# Fitting a helical minibinder to a putative gamma-glutamylcyclotransferase

The site on this putative gamma-glutamylcyclotransferase from Microbacteriaceae posed a mixed chemical problem. It was mostly aromatic and aliphatic, with a scattering of charged groups, so a binder had to cover greasy side chains without stranding charges away from water. All structures and outcomes described here came from computation rather than measurement.

Target sequence: MSRWAHDDQRPLFAYGSLQFPMVHNAVLGRRAEIVRAQVSDWVPVRLSNRPFPALVSRSGAVTEGILFLDLSVDERSAMDEFEGPFYDLVGVRTIEGVDAVTYAANTTAPLSHVDEDHTRLVKWSPETFIRGDLPDYESRLVSWLAS

Starting 70-residue binder: MEFSPEEQAILDAAIKLLRFIMRRGASEEQIRNVIMEALPMFAEASGDNEEEIREFRRRLLAVVEEERQQ

This is the structural model for those sequences.
Amino acid sequence: MSRWAHDDQRPLFAYGSLQFPMVHNAVLGRRAEIVRAQVSDWVPVRLSNRPFPALVSRSGAVTEGILFLDLSVDERSAMDEFEGPFYDLVGVRTIEGVDAVTYAANTTAPLSHVDEDHTRLVKWSPETFIRGDLPDYESRLVSWLAS
Amino acid sequence: MEFSPEEQAILDAAIKLLRFIMRRGASEEQIRNVIMEALPMFAEASGDNEEEIREFRRRLLAVVEEERQQ
């Protein structure tokens, strides 16, 4: 069941696991073109009993993430299936001035009071993997596994 | 074993991804690639804690086996 409006062509703003190239490349079946972006008045909150973030309205907050610019209809359907049932697709405007959509907490989401450190996930930046430094990536991978 | 919030987020993202691709017919190579890409992310979050890294791998492999039974 698609959450995307009929004819929707707006970019998707992602603030959680879809920021990882490992995740979005596998969901889309291709290397995605992304742009860094920020939304105001939204904050990621941890779901109870699940360590997934969900975006909720919060005056004064700023959340960093990425935009997926050119998703096909089939790719939008894959994103819907990947995200699952705790999110609705809502309109947002980025600080950079882009009209986008994002998966925000819906009424069934079991929200938690404990803030999720969403910033730490951004430190594993998709930008490093997008640059395609394959020999450098393999060296870092070996170092991580050995340490 | 209990993981930190960051460790748990990486684990749950990897599990969610594995289930998603396997239900869509992922090859063994695609499954292996997800696990191999998730390991360094988890390792850094764990501070290279070998016991936690082994448990992370074990849980991912358990999910793969569970999905094969589906």

In the starting model, the binder's first helix laid Leu17 and Phe20 against a patch around target Val23, Val27 and Phe82, while binder Lys16 and Arg24 formed salt bridges with target Glu83 and Glu81. The second helix met target Met22, Trp124, Leu141 and Leu145. Every swap below was made in the binder, and each mutant was compared with the running best, initially this design.

## Met41→Glu

By the model, Met41→Glu left the binder about as likely to bind as before. The methionine, in the second helix, had rested against target Phe20, Met22 and Trp124. Glutamate instead formed a salt bridge with target Arg140 as the pose shifted, and binder Lys16 and Glu37 lost packing against target Glu83 and Met22, respectively. The new charge pair may have offset those losses, but the swap was not kept.

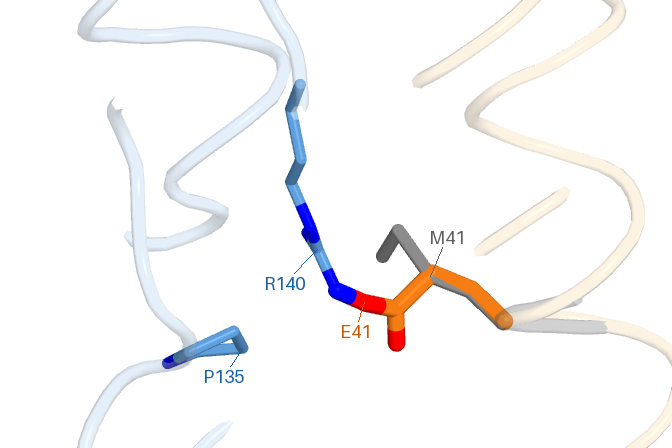
Met41→Glu with the old binder laid onto the new pose, showing the old side chain in gray, the new one in orange, and target Pro135 and Arg140 in blue. Dashes in these pictures mark polar contacts in a single prediction; the discussion ignores those that don't recur across predictions.

## Glu37→Arg

The Glu37→Arg mutant was less likely to bind, according to the model. Glu37, in the second helix, had leaned on target Met22. The mutant could not be placed with confidence, so whether the longer side chain or the reversed charge was responsible remained unclear.

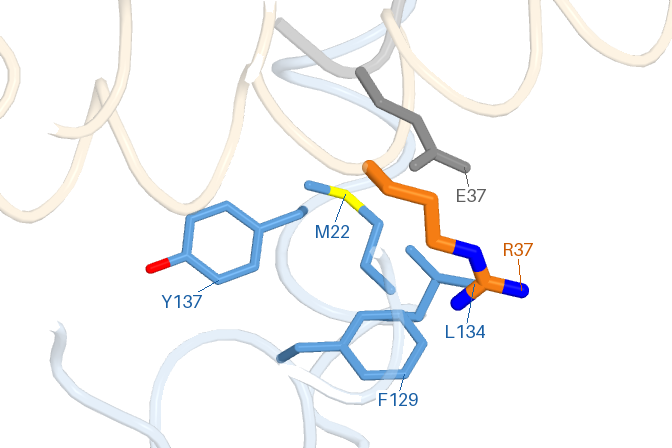
Glu37→Arg near target Met22, Phe129, Leu134 and Tyr137.

## Val34→Ala

Val34→Ala made no real difference to predicted binding and was set aside. This second-helix valine had only grazed target Met22, and alanine made no lasting contact. Elsewhere, the binder gained contacts with target Phe20 and Tyr137 while losing some with Met22, Ala78 and Glu83, apparently an even trade.

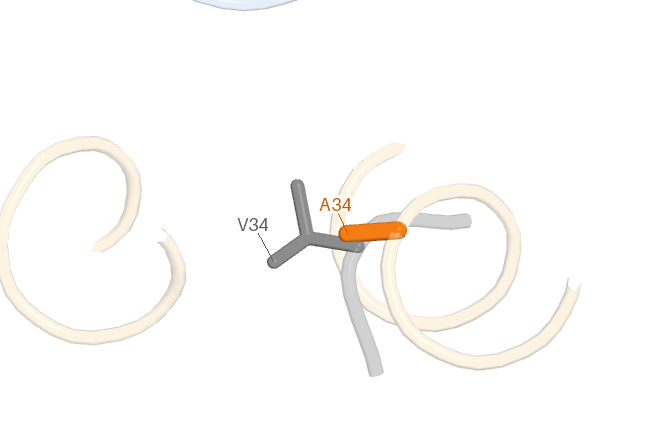
Val34→Ala, with no target residue close enough to be drawn.

## Phe56→Leu

With Phe56→Leu, the model judged the binder more likely to bind, and this mutant became the running best. Neither residue at this third-helix position consistently touched the target, and the only interface change was that binder Phe20 lost contact with target Ala78. The contacts did not explain the gain, though leucine may have let the binder's own helices settle differently.

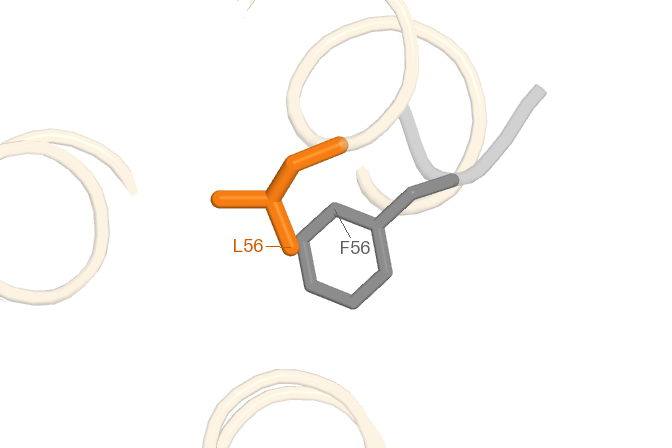
Phe56→Leu, with no target residue within drawing range.

## Met41→Glu on the Leu56 background

Made in the new running best, Met41→Glu left the binder far less likely to bind in the model. Here the methionine had nestled among target Phe20, Met22 and Phe129, and the glutamate version had no reliable pose. A carboxylate is costly to bury among such groups. Perhaps the shift toward target Arg140 that accommodated it earlier was less accessible now. Either way, a swap that was neutral in one background was damaging in another.

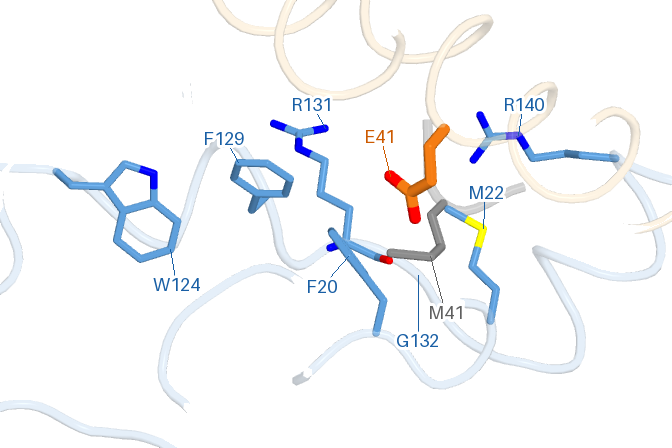
Met41→Glu amid target Phe20, Met22, Trp124, Phe129, Arg131, Gly132 and Arg140.

## Arg24→Leu

Arg24→Leu lowered the modelled likelihood of binding. From the first helix, the arginine had both lain against target Glu81 and formed a salt bridge with it. Leucine has no charge to offer an acid, and losing that pairing plausibly explained why the mutant's position on the target became uncertain.

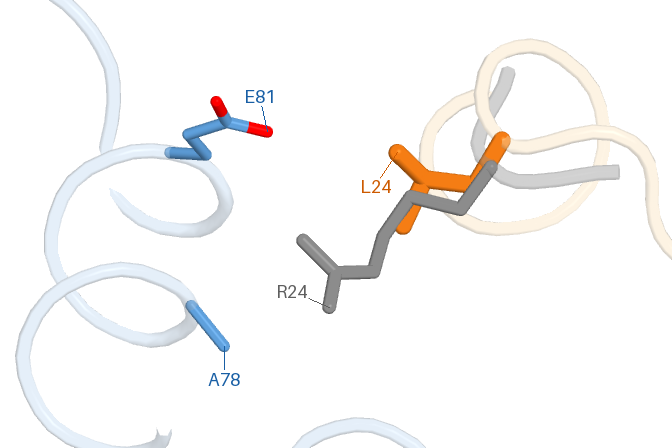
Arg24→Leu beside target Ala78 and Glu81.

## Leu17→Val

The model found the Leu17→Val mutant far more likely to bind, and it took over as the running best, with Leu56 retained. Leucine, in the first helix, had touched target Met22, Val23 and Ala26, whereas valine sat against Val23 and Phe82. Its binder neighbors also made new contacts: Ala14 with target Met22, Phe20 with target Ala78, and Ile21 with target Ala26. The shorter, still hydrophobic side chain probably let the whole helix seat more snugly.

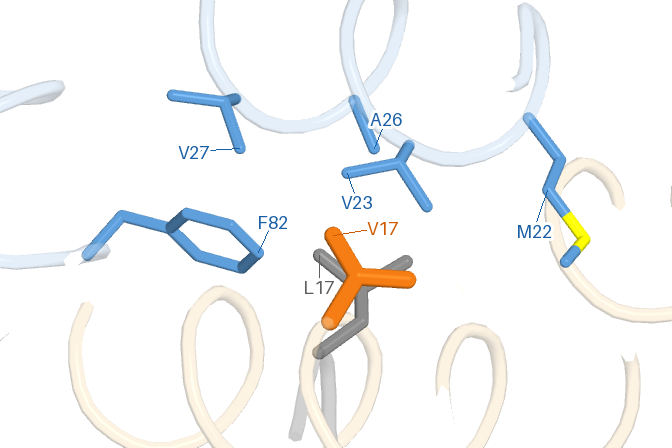
Leu17→Val among target Met22, Val23, Ala26, Val27 and Phe82.

## Glu50→Asp

Predicted binding held level with Glu50→Asp, so the running best stayed. Glu50, in the third helix, had lain against target Trp144, which the shorter aspartate only brushed. Possibly in compensation, binder Leu39 reached that tryptophan, binder Met36 met target Leu141, and binder Glu6 formed a salt bridge with target Lys123.

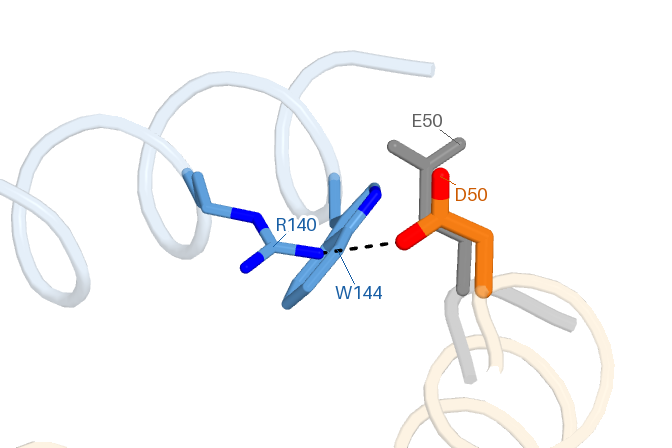
Glu50→Asp near target Arg140 and Trp144.

## Glu37→Trp

Glu37→Trp produced a mutant that the model considered far less likely to bind. Tryptophan kept the glutamate's contact with target Met22 and added Pro21. Binder Met36 also gained target Leu141, but binder Ile10 came away from target Phe20. Since arginine had also done poorly here, the likeliest reading was that this spot disfavored extra bulk or benefited from the acid.

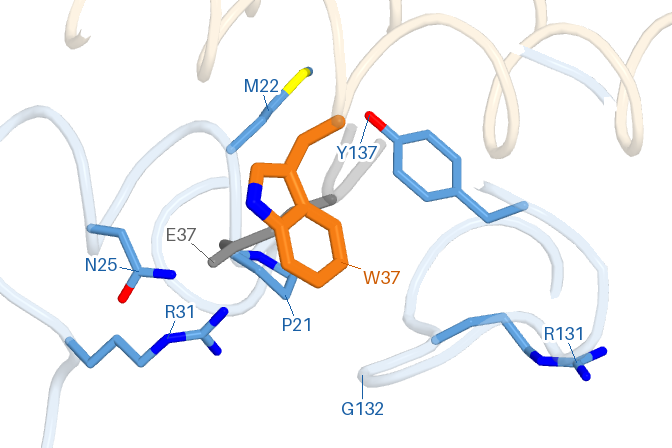
Glu37→Trp with target Pro21, Met22, Asn25, Arg31, Arg131, Gly132 and Tyr137.

## Arg57→Val

After Arg57→Val, binding was about equally likely by the model, and the swap was not adopted. The third-helix arginine had rested on target Leu145. Valine touched Leu141 instead, while binder Leu61 took over at Leu145, and binder Arg32 and Pro40 picked up target Glu138 and Arg131. This suggested that covering the leucines did not require arginine's charge.

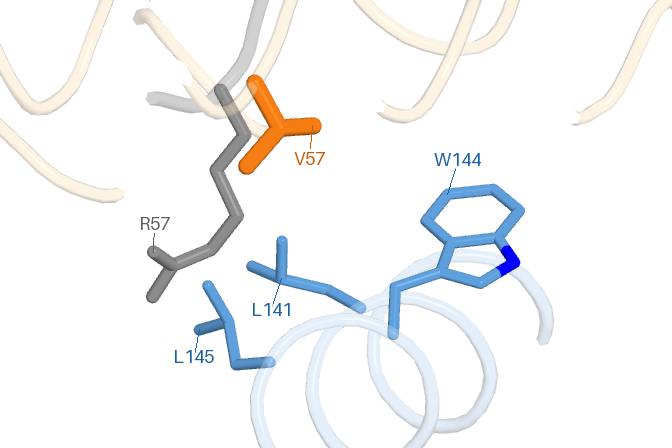
Arg57→Val beside target Leu141, Trp144 and Leu145.

## Met36→Lys

Met36→Lys neither raised nor lowered the predicted chance of binding appreciably. Both side chains merely skimmed target Leu141 from the second helix, so the new charge could probably stay in water. Binder Glu6 gained a salt bridge with target Lys123, along with a hydrogen bond and packing against Trp124, yet the running best remained in place.

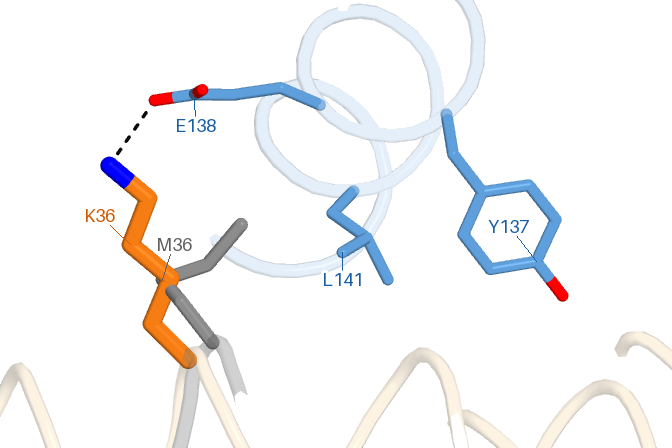
Met36→Lys near target Tyr137, Glu138 and Leu141.

## Phe20→Leu

The binder became far less likely to bind, by the model, with Phe20→Leu. Its first-helix ring had spanned target Val27, Ala78, Glu81 and Phe82. Leucine reached the others but missed Ala78, and binder Glu50 lost target Trp144. Although the swap preserved hydrophobicity, this patch seemed to need the breadth of a flat ring, perhaps especially beside the aromatic Phe82.

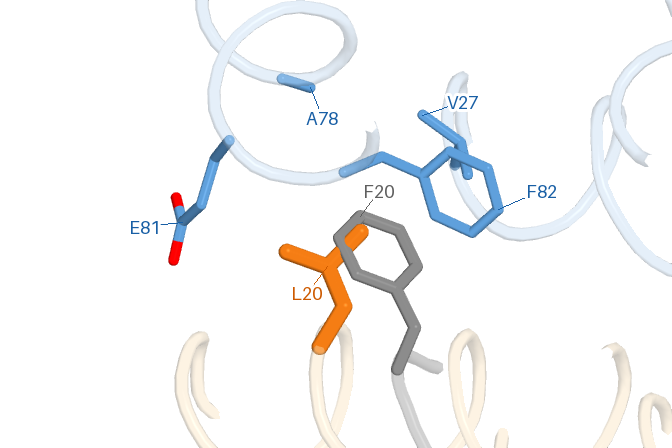
Binder Phe20→Leu against target Val27, Ala78, Glu81 and Phe82.

## Ala9→Leu

Ala9→Leu came out about even in modelled likelihood of binding and was not carried forward. The first-helix alanine had lightly touched target Phe20, His118 and Leu121, while leucine pressed against Phe20, Pro51, Phe52 and Trp124. However, binder Ile10 lost target Phe20 and binder Met41 lost target Phe129. The larger side chain seemed to gain its contacts at its neighbors' expense.

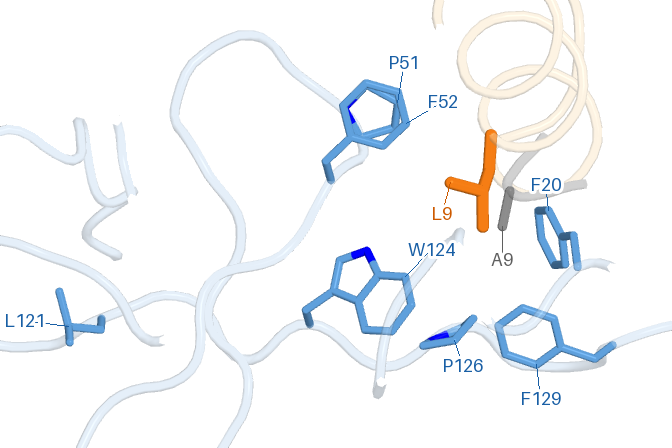
Ala9→Leu among target Phe20, Pro51, Phe52, Leu121, Trp124, Pro126 and Phe129.

## Pro40→Arg

For Pro40→Arg, the prediction was a binder less likely to bind. The second-helix proline had made only glancing contact with target Leu134 and Tyr137. Arginine formed a salt bridge with target Glu138 and lay against Leu141, but binder Lys16 lost its hydrogen bond to the backbone of target Phe82. That loss, or a change in helix shape without the proline, may have outweighed the new charge pair.

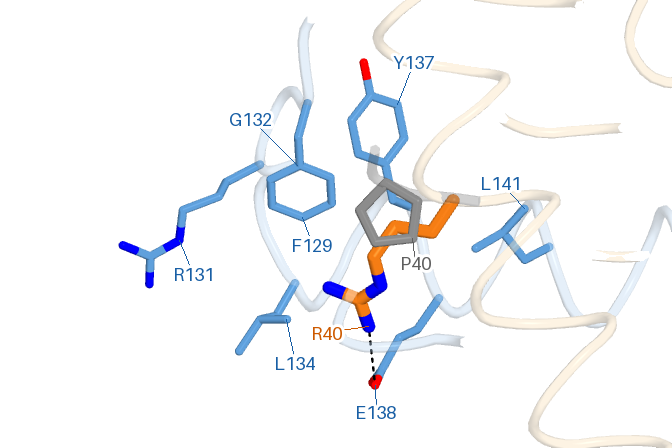
Pro40→Arg with target Phe129, Arg131, Gly132, Leu134, Tyr137, Glu138 and Leu141.

## Asp12→Gly

The model saw essentially no change in the chance of binding with Asp12→Gly, and the running best stood. This first-helix aspartate had sat against target Pro51, whereas glycine scarcely reached Pro51 and Phe52. Binder Gln8 and Lys16 gained hydrogen bonds to target Arg46 and the Glu83 backbone, and binder Leu39 replaced Glu50 at target Trp144. The aspartate side chain therefore looked dispensable.

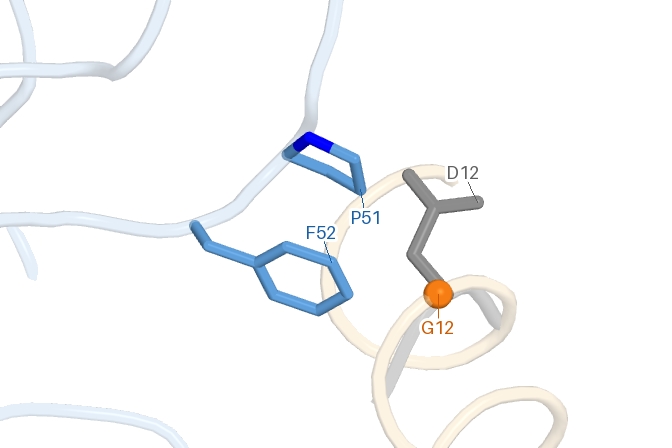
Asp12→Gly near target Pro51 and Phe52.

## Ala38→Met

Ala38→Met made binding far less likely in the model's estimate. The second-helix alanine had just brushed target Met22, and methionine made fuller contact with it. Binder Pro5 and Arg57 gained contacts with target Arg120 and the Ser147 backbone, but binder Lys16 lost its hydrogen bond to the target Phe82 backbone, and binder Glu50 left target Trp144. The added bulk may have wedged the binder out of its earlier seating.

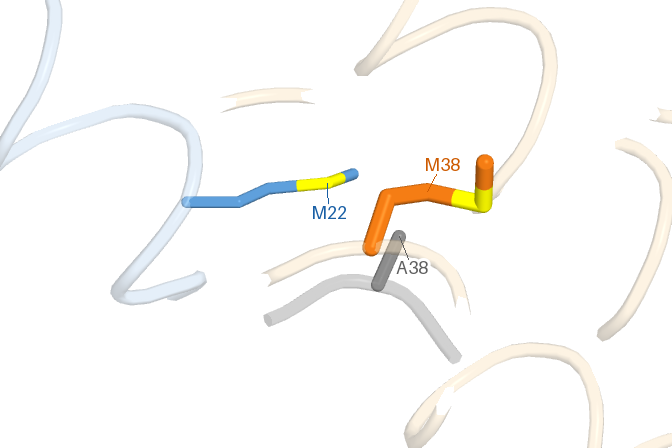
Ala38→Met beside target Met22.

## The resulting design

The overall best carried Leu17→Val/Phe56→Leu. By the model, it was far more likely to bind than the starting design, and its interface was predicted with confidence.

Final sequence: MEFSPEEQAILDAAIKVLRFIMRRGASEEQIRNVIMEALPMFAEASGDNEEEIRELRRRLLAVVEEERQQ

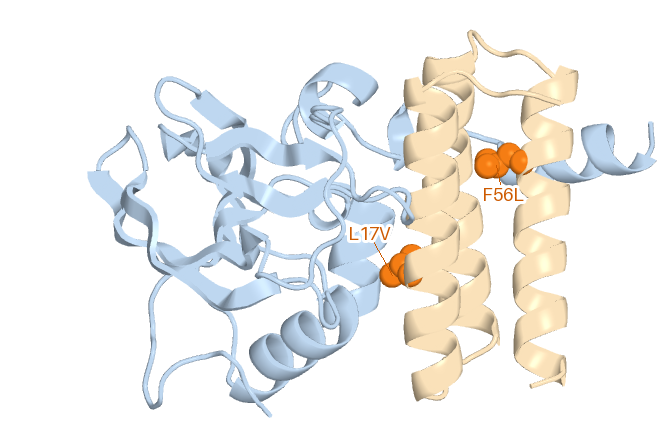
The whole final complex, with the target in pale blue, the binder in pale orange, and the side chains that differ from the start as orange spheres.

## What this target wanted from a binder

The predictions favored a closely seated first helix, with a compact hydrophobic valine at binder position 17 against target Val23 and Phe82, and an aromatic ring at binder position 20 across target Val27, Ala78 and Phe82. At the edge of that patch, they favored a positive binder Arg24 paired with target Glu81. The hydrogen bond from binder Lys16 to the target Phe82 backbone also looked worth preserving, although no swap tested it directly.

In the second helix, the predictions supported a nonpolar Met41 against target Phe20, Trp124 and Phe129, together with the binder's Glu37, small Ala38 and Pro40. Leucine was preferred to phenylalanine at binder position 56, away from the interface. Binder positions 9, 12, 34, 36, 50 and 57 each tolerated the swap tried there.

The changes to avoid, by the model, were bulkier side chains at binder positions 37 and 38 beside target Met22, a long charged residue at 40, an acid at 41, and loss of the ring at 20 or the charge at 24. Extra contact from one enlarged side chain did not pay off in these predictions, which favored a close fit along the helix as a whole.